# Substitutions in an antibody Fv against a DUF6894 family protein

The target was a DUF6894 family protein from Methylorubrum populi.

Target sequence: MPRYFFDIHDGISVLDNHGRYLKDICEAKSDAMRIASIYATKPEMIGLSGGAIVINIRSADGSEVATVRLIFTIDDNPLQILP

Starting Fv (heavy chain H: and light chain L:, each numbered sequentially): VH: EVQLQQSGPELVQPGASVKISCKTSGYTFTIYPMHWVKQSHGKSLEWIGGIIPRSDSPSYKQSFKDKATLTVDKSSSTAYMELNSLTSEDSAVYYCATGFGEYWGQGTLVTVSA VL: DILLTQSPAILSVSPGERVSFSCRASQSVSKFLHWFQQRINGSPRLLIEYASNLKSGIPSRFSGSGSGTDFTLTINSVESEDIADYYCQQDLGMTLTFGSGTKLEIK

Every structure and binding outcome here was predicted from a modeled interface, not measured.

## 1. H:Thr30 and L:Asp91

The first candidate changed H: threonine 30 to proline in CDR-H1 and L: aspartate 91 to glutamate in CDR-L3. The threonine's backbone had hydrogen-bonded to target Tyr39, and the aspartate had formed a salt bridge with target Arg34. The call for the pair was that predicted binding went up, and this became the working design.

L:Glu91 kept the bridge, while H:Pro30 made no stable contact. Neighboring contacts shifted both ways, leaving no clear explanation and neither substitution with individual credit.

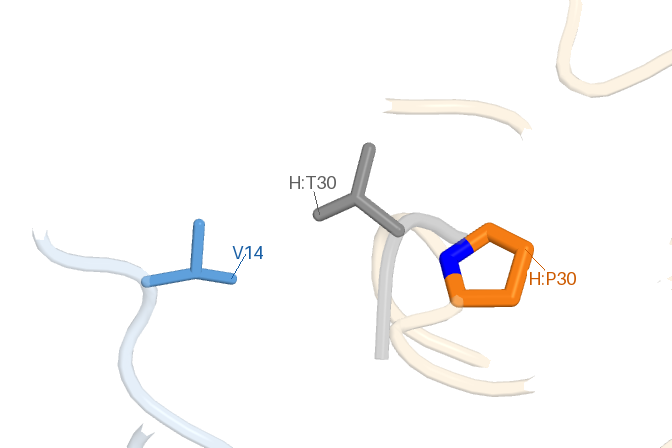
H: threonine 30 to proline near target Val14, with the old side chain gray, the new one orange and the target blue. The close-ups each come from a single predicted structure, whose polar contacts are dashed; only those that persist from model to model count as bonds in the text.

## 2. H:Ser55

Next, H: serine 55, which only grazed target Glu44 from CDR-H2, was changed to tyrosine. The predicted outcome for binding was an improvement, and the tyrosine joined the working design.

H:Tyr55 hydrogen-bonded to target Asp10 and lay against Asp10, Tyr39, Lys42 and Met45. Its ring probably filled space that serine left empty, while its hydroxyl suited the carboxylate.

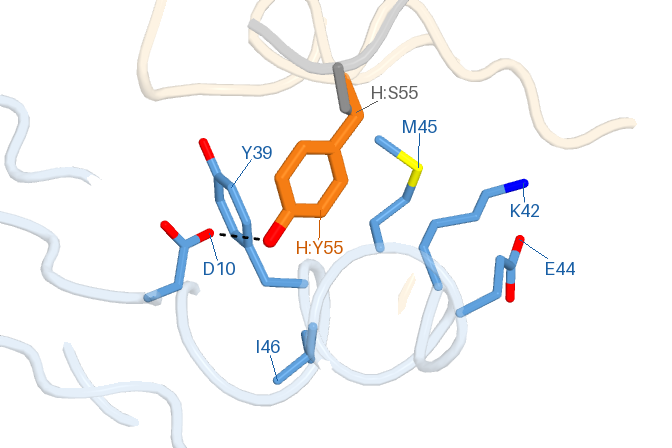
H: serine 55 to tyrosine, with target Asp10, Tyr39, Lys42 and Met45.

## 3. L:Leu54

This candidate took L: leucine 54 to phenylalanine in CDR-L2, where the leucine just brushed target Met1. The model indicated essentially unaltered binding, and the working design kept leucine.

The phenylalanine was equally peripheral, so its larger surface presumably had nothing to bury itself against.

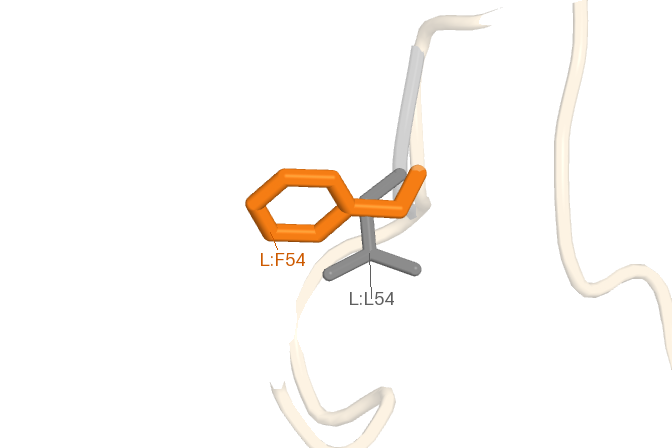
L: leucine 54 to phenylalanine, with no target residue close enough to draw.

## 4. H:Ile52

In CDR-H2, H: isoleucine 52 to valine shortened a side chain resting on target Ile38 and Tyr39. For this binder, the substitution hindered predicted binding and was dropped.

Valine touched target Tyr39 and Lys42 but no longer Ile38, and H:Pro58 and H:Ser59 lost their hydrogen bonds to Lys42. Isoleucine's extra carbon apparently helped seat the loop against the helix.

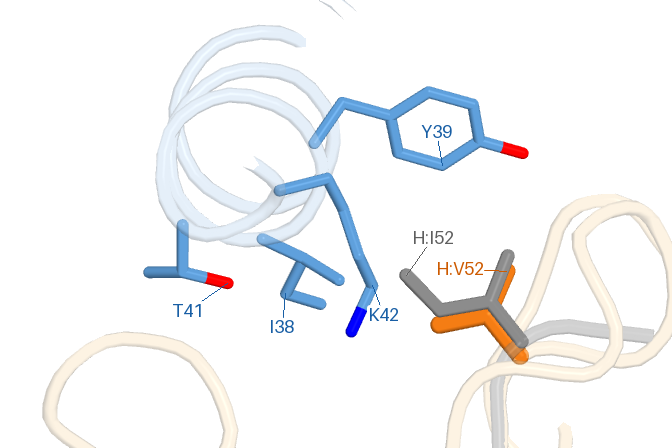
H: isoleucine 52 to valine, with target Ile38, Tyr39 and Lys42.

## 5. H:Pro33 and H:Phe100

Here H: proline 33 to leucine in CDR-H1 accompanied H: phenylalanine 100 to glutamate in CDR-H3. The proline had touched target Ile38, and the phenylalanine had contacted target Arg20, Asp31, Arg34, Ile35 and Ile38. The prediction had binding sharply down, so neither was kept.

H:Leu33 still reached Ile38. H:Glu100 formed a salt bridge with Arg34 but lost Asp31 and both isoleucines. A carboxylate probably suited this partly hydrophobic patch poorly, although the leucine may have contributed.

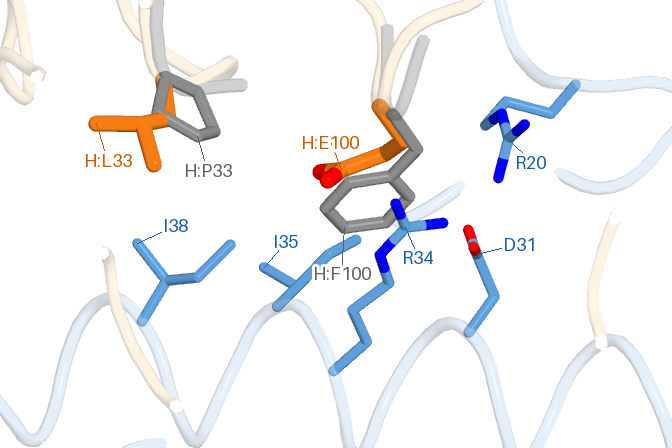
H: phenylalanine 100 to glutamate and H: proline 33 to leucine, with target Arg34, Ile35 and Ile38.

## 6. H:Glu102

The next substitution, H: glutamate 102 to phenylalanine, replaced a CDR-H3 residue that formed a salt bridge with target Arg20. The modeled result was a decline in binding, and glutamate stayed.

The ring found no lasting partner, and the bridge from L:Glu49 to target Arg34 also disappeared. This position seemed to need charge more than bulk.

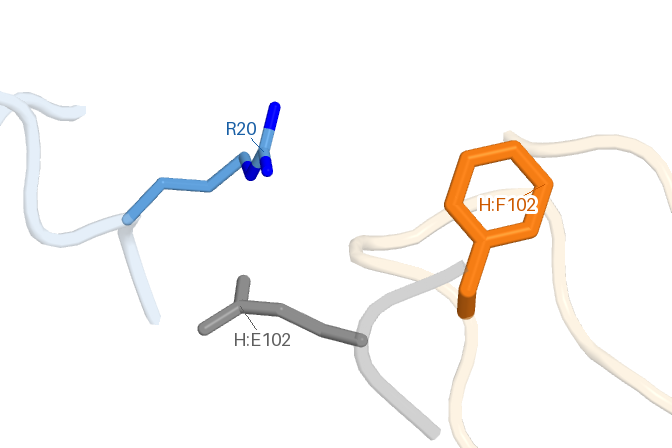
H: glutamate 102 to phenylalanine, with target Arg20.

## 7. H:Glu102

Another candidate changed H: glutamate 102 to lysine, reversing the charge paired with target Arg20. The model returned impaired binding, and the working design stood.

Lysine only skimmed target Arg20 and Tyr21, while H:Val2, H:Tyr27 and H:Tyr103 all lost contact with target His18. As with phenylalanine, the missing salt bridge was the likely cost, here perhaps with added repulsion.

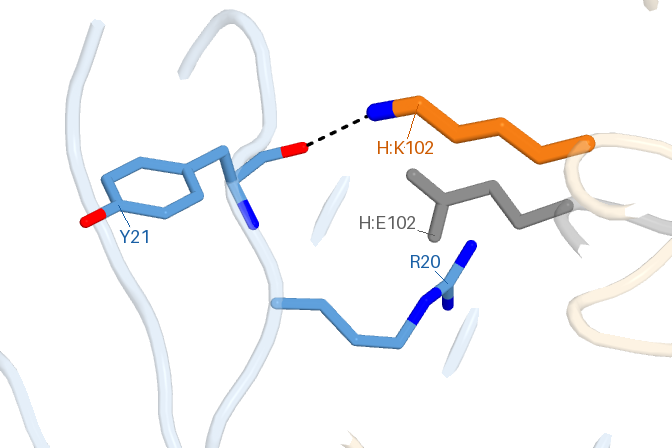
H: glutamate 102 to lysine, with target Arg20 and Tyr21.

## 8. H:Arg54

In CDR-H2, H: arginine 54 to tryptophan replaced a residue that formed a salt bridge with target Asp10 and leaned on Val14 and Tyr39. The substitution was predicted to hinder binding and was set aside.

Tryptophan retained only Val14, and H:Tyr55 lost contact with target Lys42. The indole apparently could not replace arginine's combination of positive charge and flexible reach.

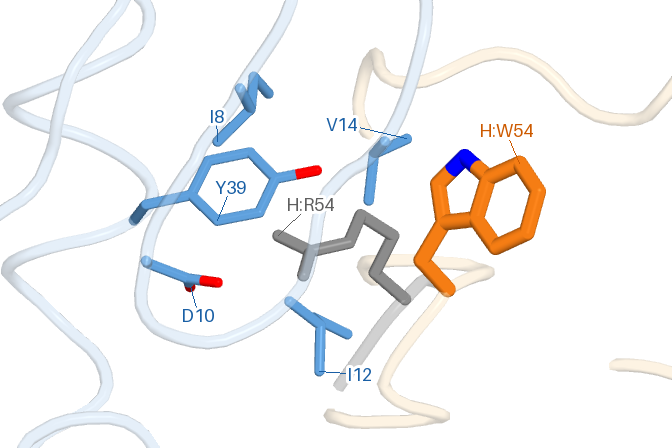
H: arginine 54 to tryptophan, with target Asp10, Val14 and Tyr39.

## 9. H:Tyr32 and H:Ser59

This candidate paired H: tyrosine 32 to phenylalanine in CDR-H1 with H: serine 59 to proline in CDR-H2. The tyrosine had lain against target Arg20 and Ile35, and the serine had hydrogen-bonded to target Lys42. The call was that predicted binding went down, and both were discarded.

H:Phe32 preserved the ring contacts, but H:Pro59 had no steady partner, and H:Ser57 and H:Pro58 also let go of Lys42. That pointed toward the proline, though neither substitution was tested alone.

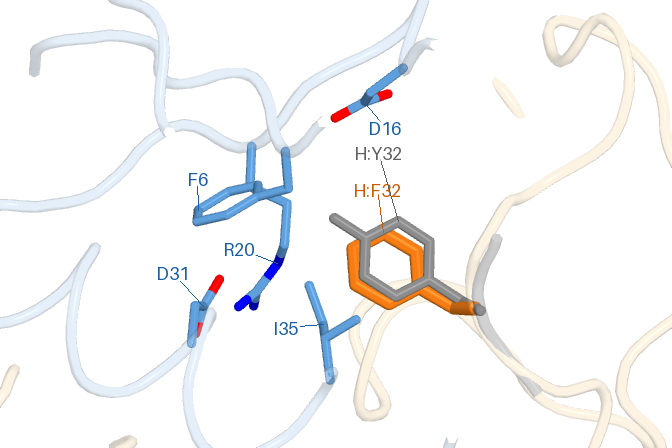
H: tyrosine 32 to phenylalanine, with target Arg20 and Ile35.

## 10. H:Tyr55

Next, H: tyrosine 55 was changed to isoleucine. The tyrosine had hydrogen-bonded to target Asp10 and contacted Tyr39, Lys42 and Met45. The computed outcome was a decline in binding, so tyrosine remained.

Isoleucine held Lys42 and Met45 but lost Asp10 and Tyr39. Hydrophobicity alone seemed insufficient without the ring's length and polar tip.

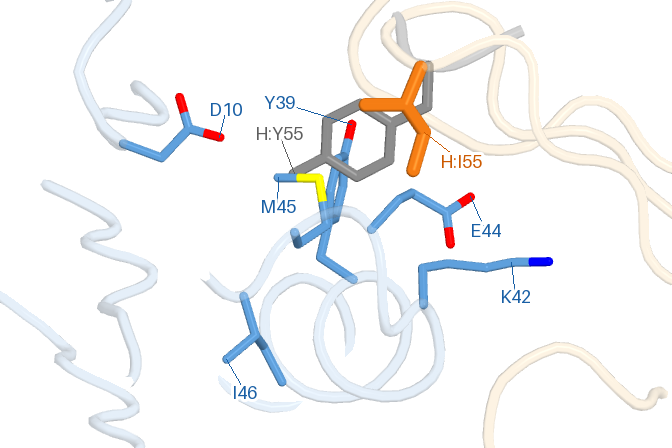
H: tyrosine 55 to isoleucine, with target Asp10, Tyr39, Lys42 and Met45.

## 11. H:Pro30 and L:Glu91

Two reversions came together, H: proline 30 to threonine and L: glutamate 91 to aspartate. In the working design, the proline's backbone now hydrogen-bonded to target Tyr39, and the glutamate paired with target Arg34. Modeled binding was about unchanged, and the working design was retained.

Both interactions survived, plausibly because one used the backbone and the other needed only a carboxylate. With H:Tyr55 present, the first candidate's substitutions offered no clear advantage.

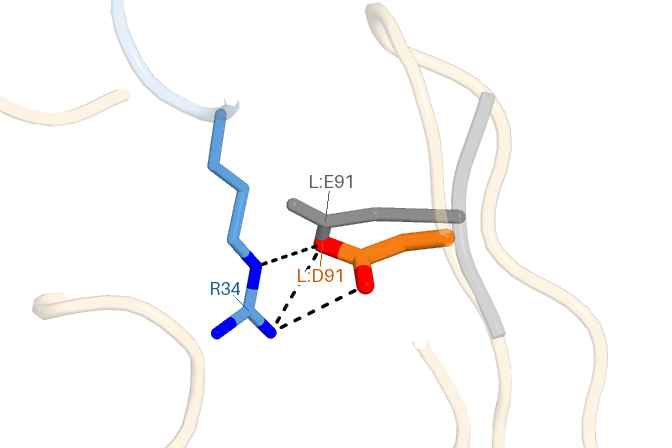
L: glutamate 91 to aspartate, with target Arg34.

## 12. H:Ser57 and H:Phe100

Here H: serine 57 to proline in CDR-H2 was combined with H: phenylalanine 100 to leucine. The serine had hydrogen-bonded to target Lys42, and the phenylalanine had spanned target Arg20, Asp31, Arg34, Ile35 and Ile38. For this binder, the pair hindered predicted binding and was not adopted.

H:Pro57 bonded to Lys42 through its backbone, but H:Pro58 lost its own bond there. H:Leu100 reached only the arginines. Either the altered loop or the smaller side chain could have been responsible.

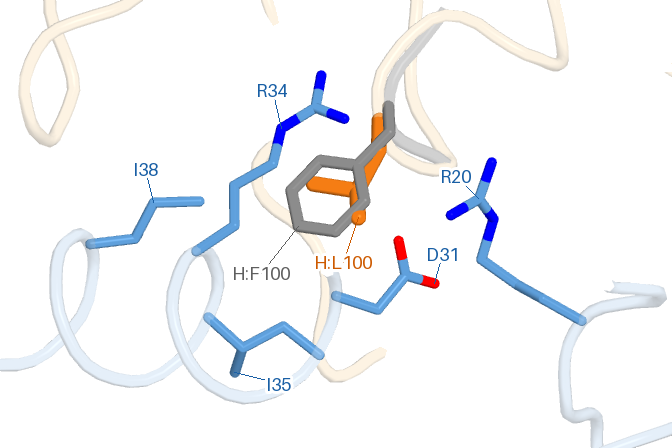
H: phenylalanine 100 to leucine, with target Arg20, Arg34, Ile35 and Ile38.

## 13. H:Tyr55 and H:Glu102

This candidate combined H: tyrosine 55 to serine with H: glutamate 102 to leucine, replacing partners of target Asp10 and Arg20, respectively. The prediction put binding far down, and neither went forward.

H:Ser55 merely brushed target Met45, and H:Leu102 scarcely met Arg20. Serine had already fared worse than tyrosine in the model, and losing the salt bridge probably compounded that.

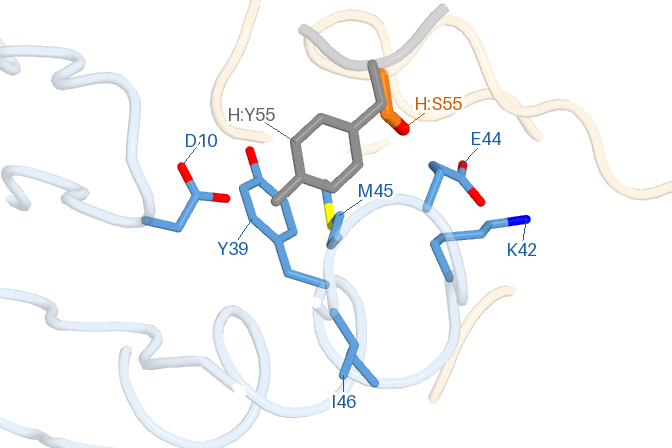
H: tyrosine 55 to serine, with target Asp10, Tyr39, Lys42 and Met45.

## 14. H:Tyr55

Changing H: tyrosine 55 to alanine removed the ring lying among target Asp10, Tyr39, Lys42 and Met45. The predicted outcome was a decline in binding, leaving tyrosine in place.

Alanine touched only Met45. Like serine and isoleucine, it missed Asp10 and Tyr39, suggesting that those contacts underlay tyrosine's advantage.

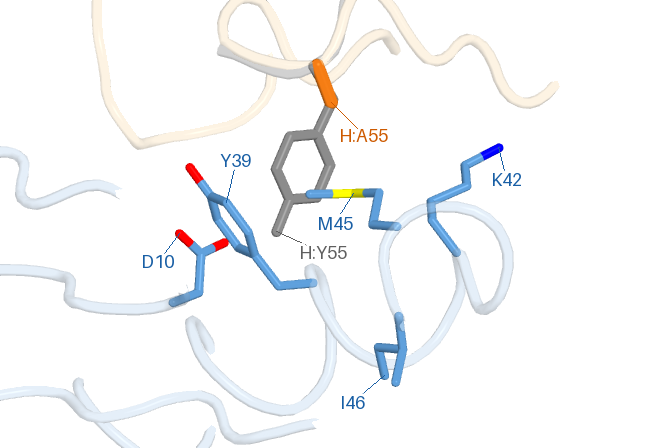
H: tyrosine 55 to alanine, with target Asp10, Tyr39, Lys42 and Met45.

## 15. H:Arg54

The substitution H: arginine 54 to glycine deleted the side chain engaging target Asp10, Val14 and Tyr39. The model gave impaired binding, and arginine was kept.

Glycine made no persistent contact, and H:Pro58 lost its bond to target Lys42. Since both bulky and minimal replacements lost the Asp10 bridge, charge probably mattered here.

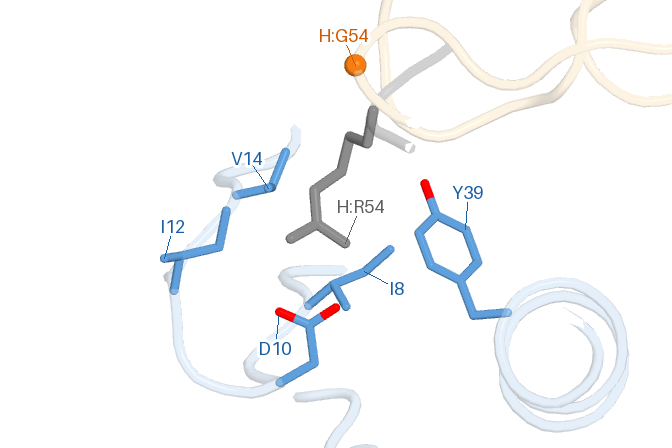
H: arginine 54 to glycine, with target Asp10, Val14 and Tyr39.

## 16. H:Ser59 and H:Phe100

Here H: serine 59 to aspartate accompanied H: phenylalanine 100 to tryptophan. The serine had hydrogen-bonded to target Lys42, and the phenylalanine had lain between target Arg20 and the helix bearing Asp31, Arg34, Ile35 and Ile38. Together the substitutions were predicted to hinder binding, and neither was kept.

H:Asp59 gained a salt bridge with Lys42, and H:Trp100 retained all the ring's partners except Asp31. These contacts did not readily explain the decline.

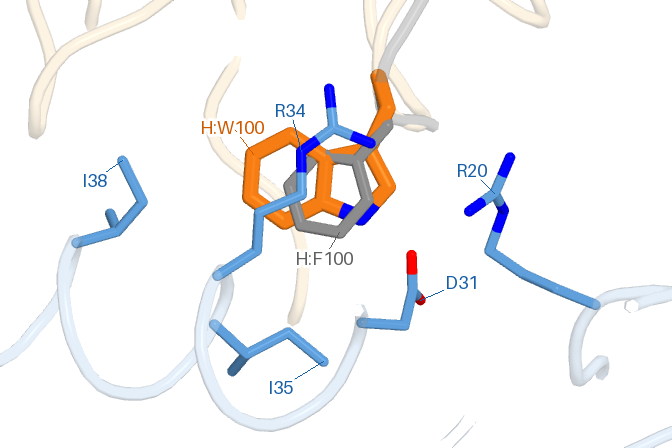
H: phenylalanine 100 to tryptophan, with target Arg20, Arg34, Ile35 and Ile38.

## The final design and what the predictions favored

The best design was the second candidate, carrying H:Pro30, H:Tyr55 and L:Glu91. Its interface was modeled with confidence, and its predicted binding was far better than the starting Fv's.

Final sequence: VH: EVQLQQSGPELVQPGASVKISCKTSGYTFPIYPMHWVKQSHGKSLEWIGGIIPRYDSPSYKQSFKDKATLTVDKSSSTAYMELNSLTSEDSAVYYCATGFGEYWGQGTLVTVSA VL: DILLTQSPAILSVSPGERVSFSCRASQSVSKFLHWFQQRINGSPRLLIEYASNLKSGIPSRFSGSGSGTDFTLTINSVESEDIADYYCQQELGMTLTFGSGTKLEIK

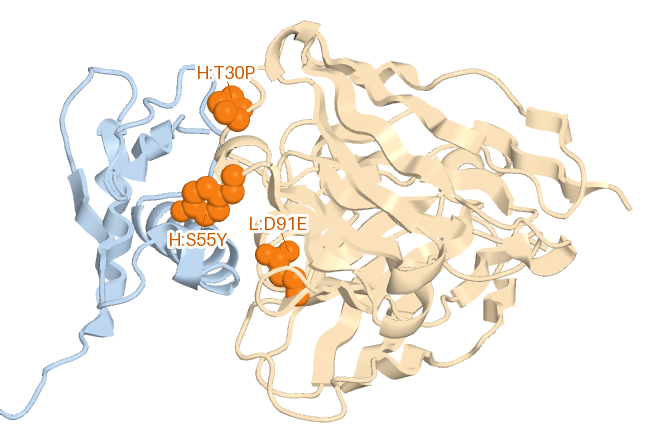
The final complex, with the target pale blue, the binder pale orange and side chains that differ from the start as orange spheres.

The predictions favored complementary charges, with H:Arg54 facing target Asp10 and H:Glu102 facing target Arg20. Target Arg34 paired with L:Glu49 and with either acid at L:91. The clearest gain came from H:Tyr55, whose ring and hydroxyl suited target Asp10, Tyr39, Lys42 and Met45.

Along the target helix, the models favored H:Ile52 against Ile38 and Tyr39, and H:Phe100 against Ile35 and Ile38. They also favored H:Ser57 and H:Ser59 as partners for target Lys42, though these serines and the phenylalanine were only replaced in paired substitutions.

The things to avoid were removing or reversing the charges at H:54 and H:102, shrinking H:52 or H:55, and, less certainly, putting proline at H:57 or H:59. New salt bridges did not guarantee better predicted binding, and extra bulk at peripheral L:54 added nothing.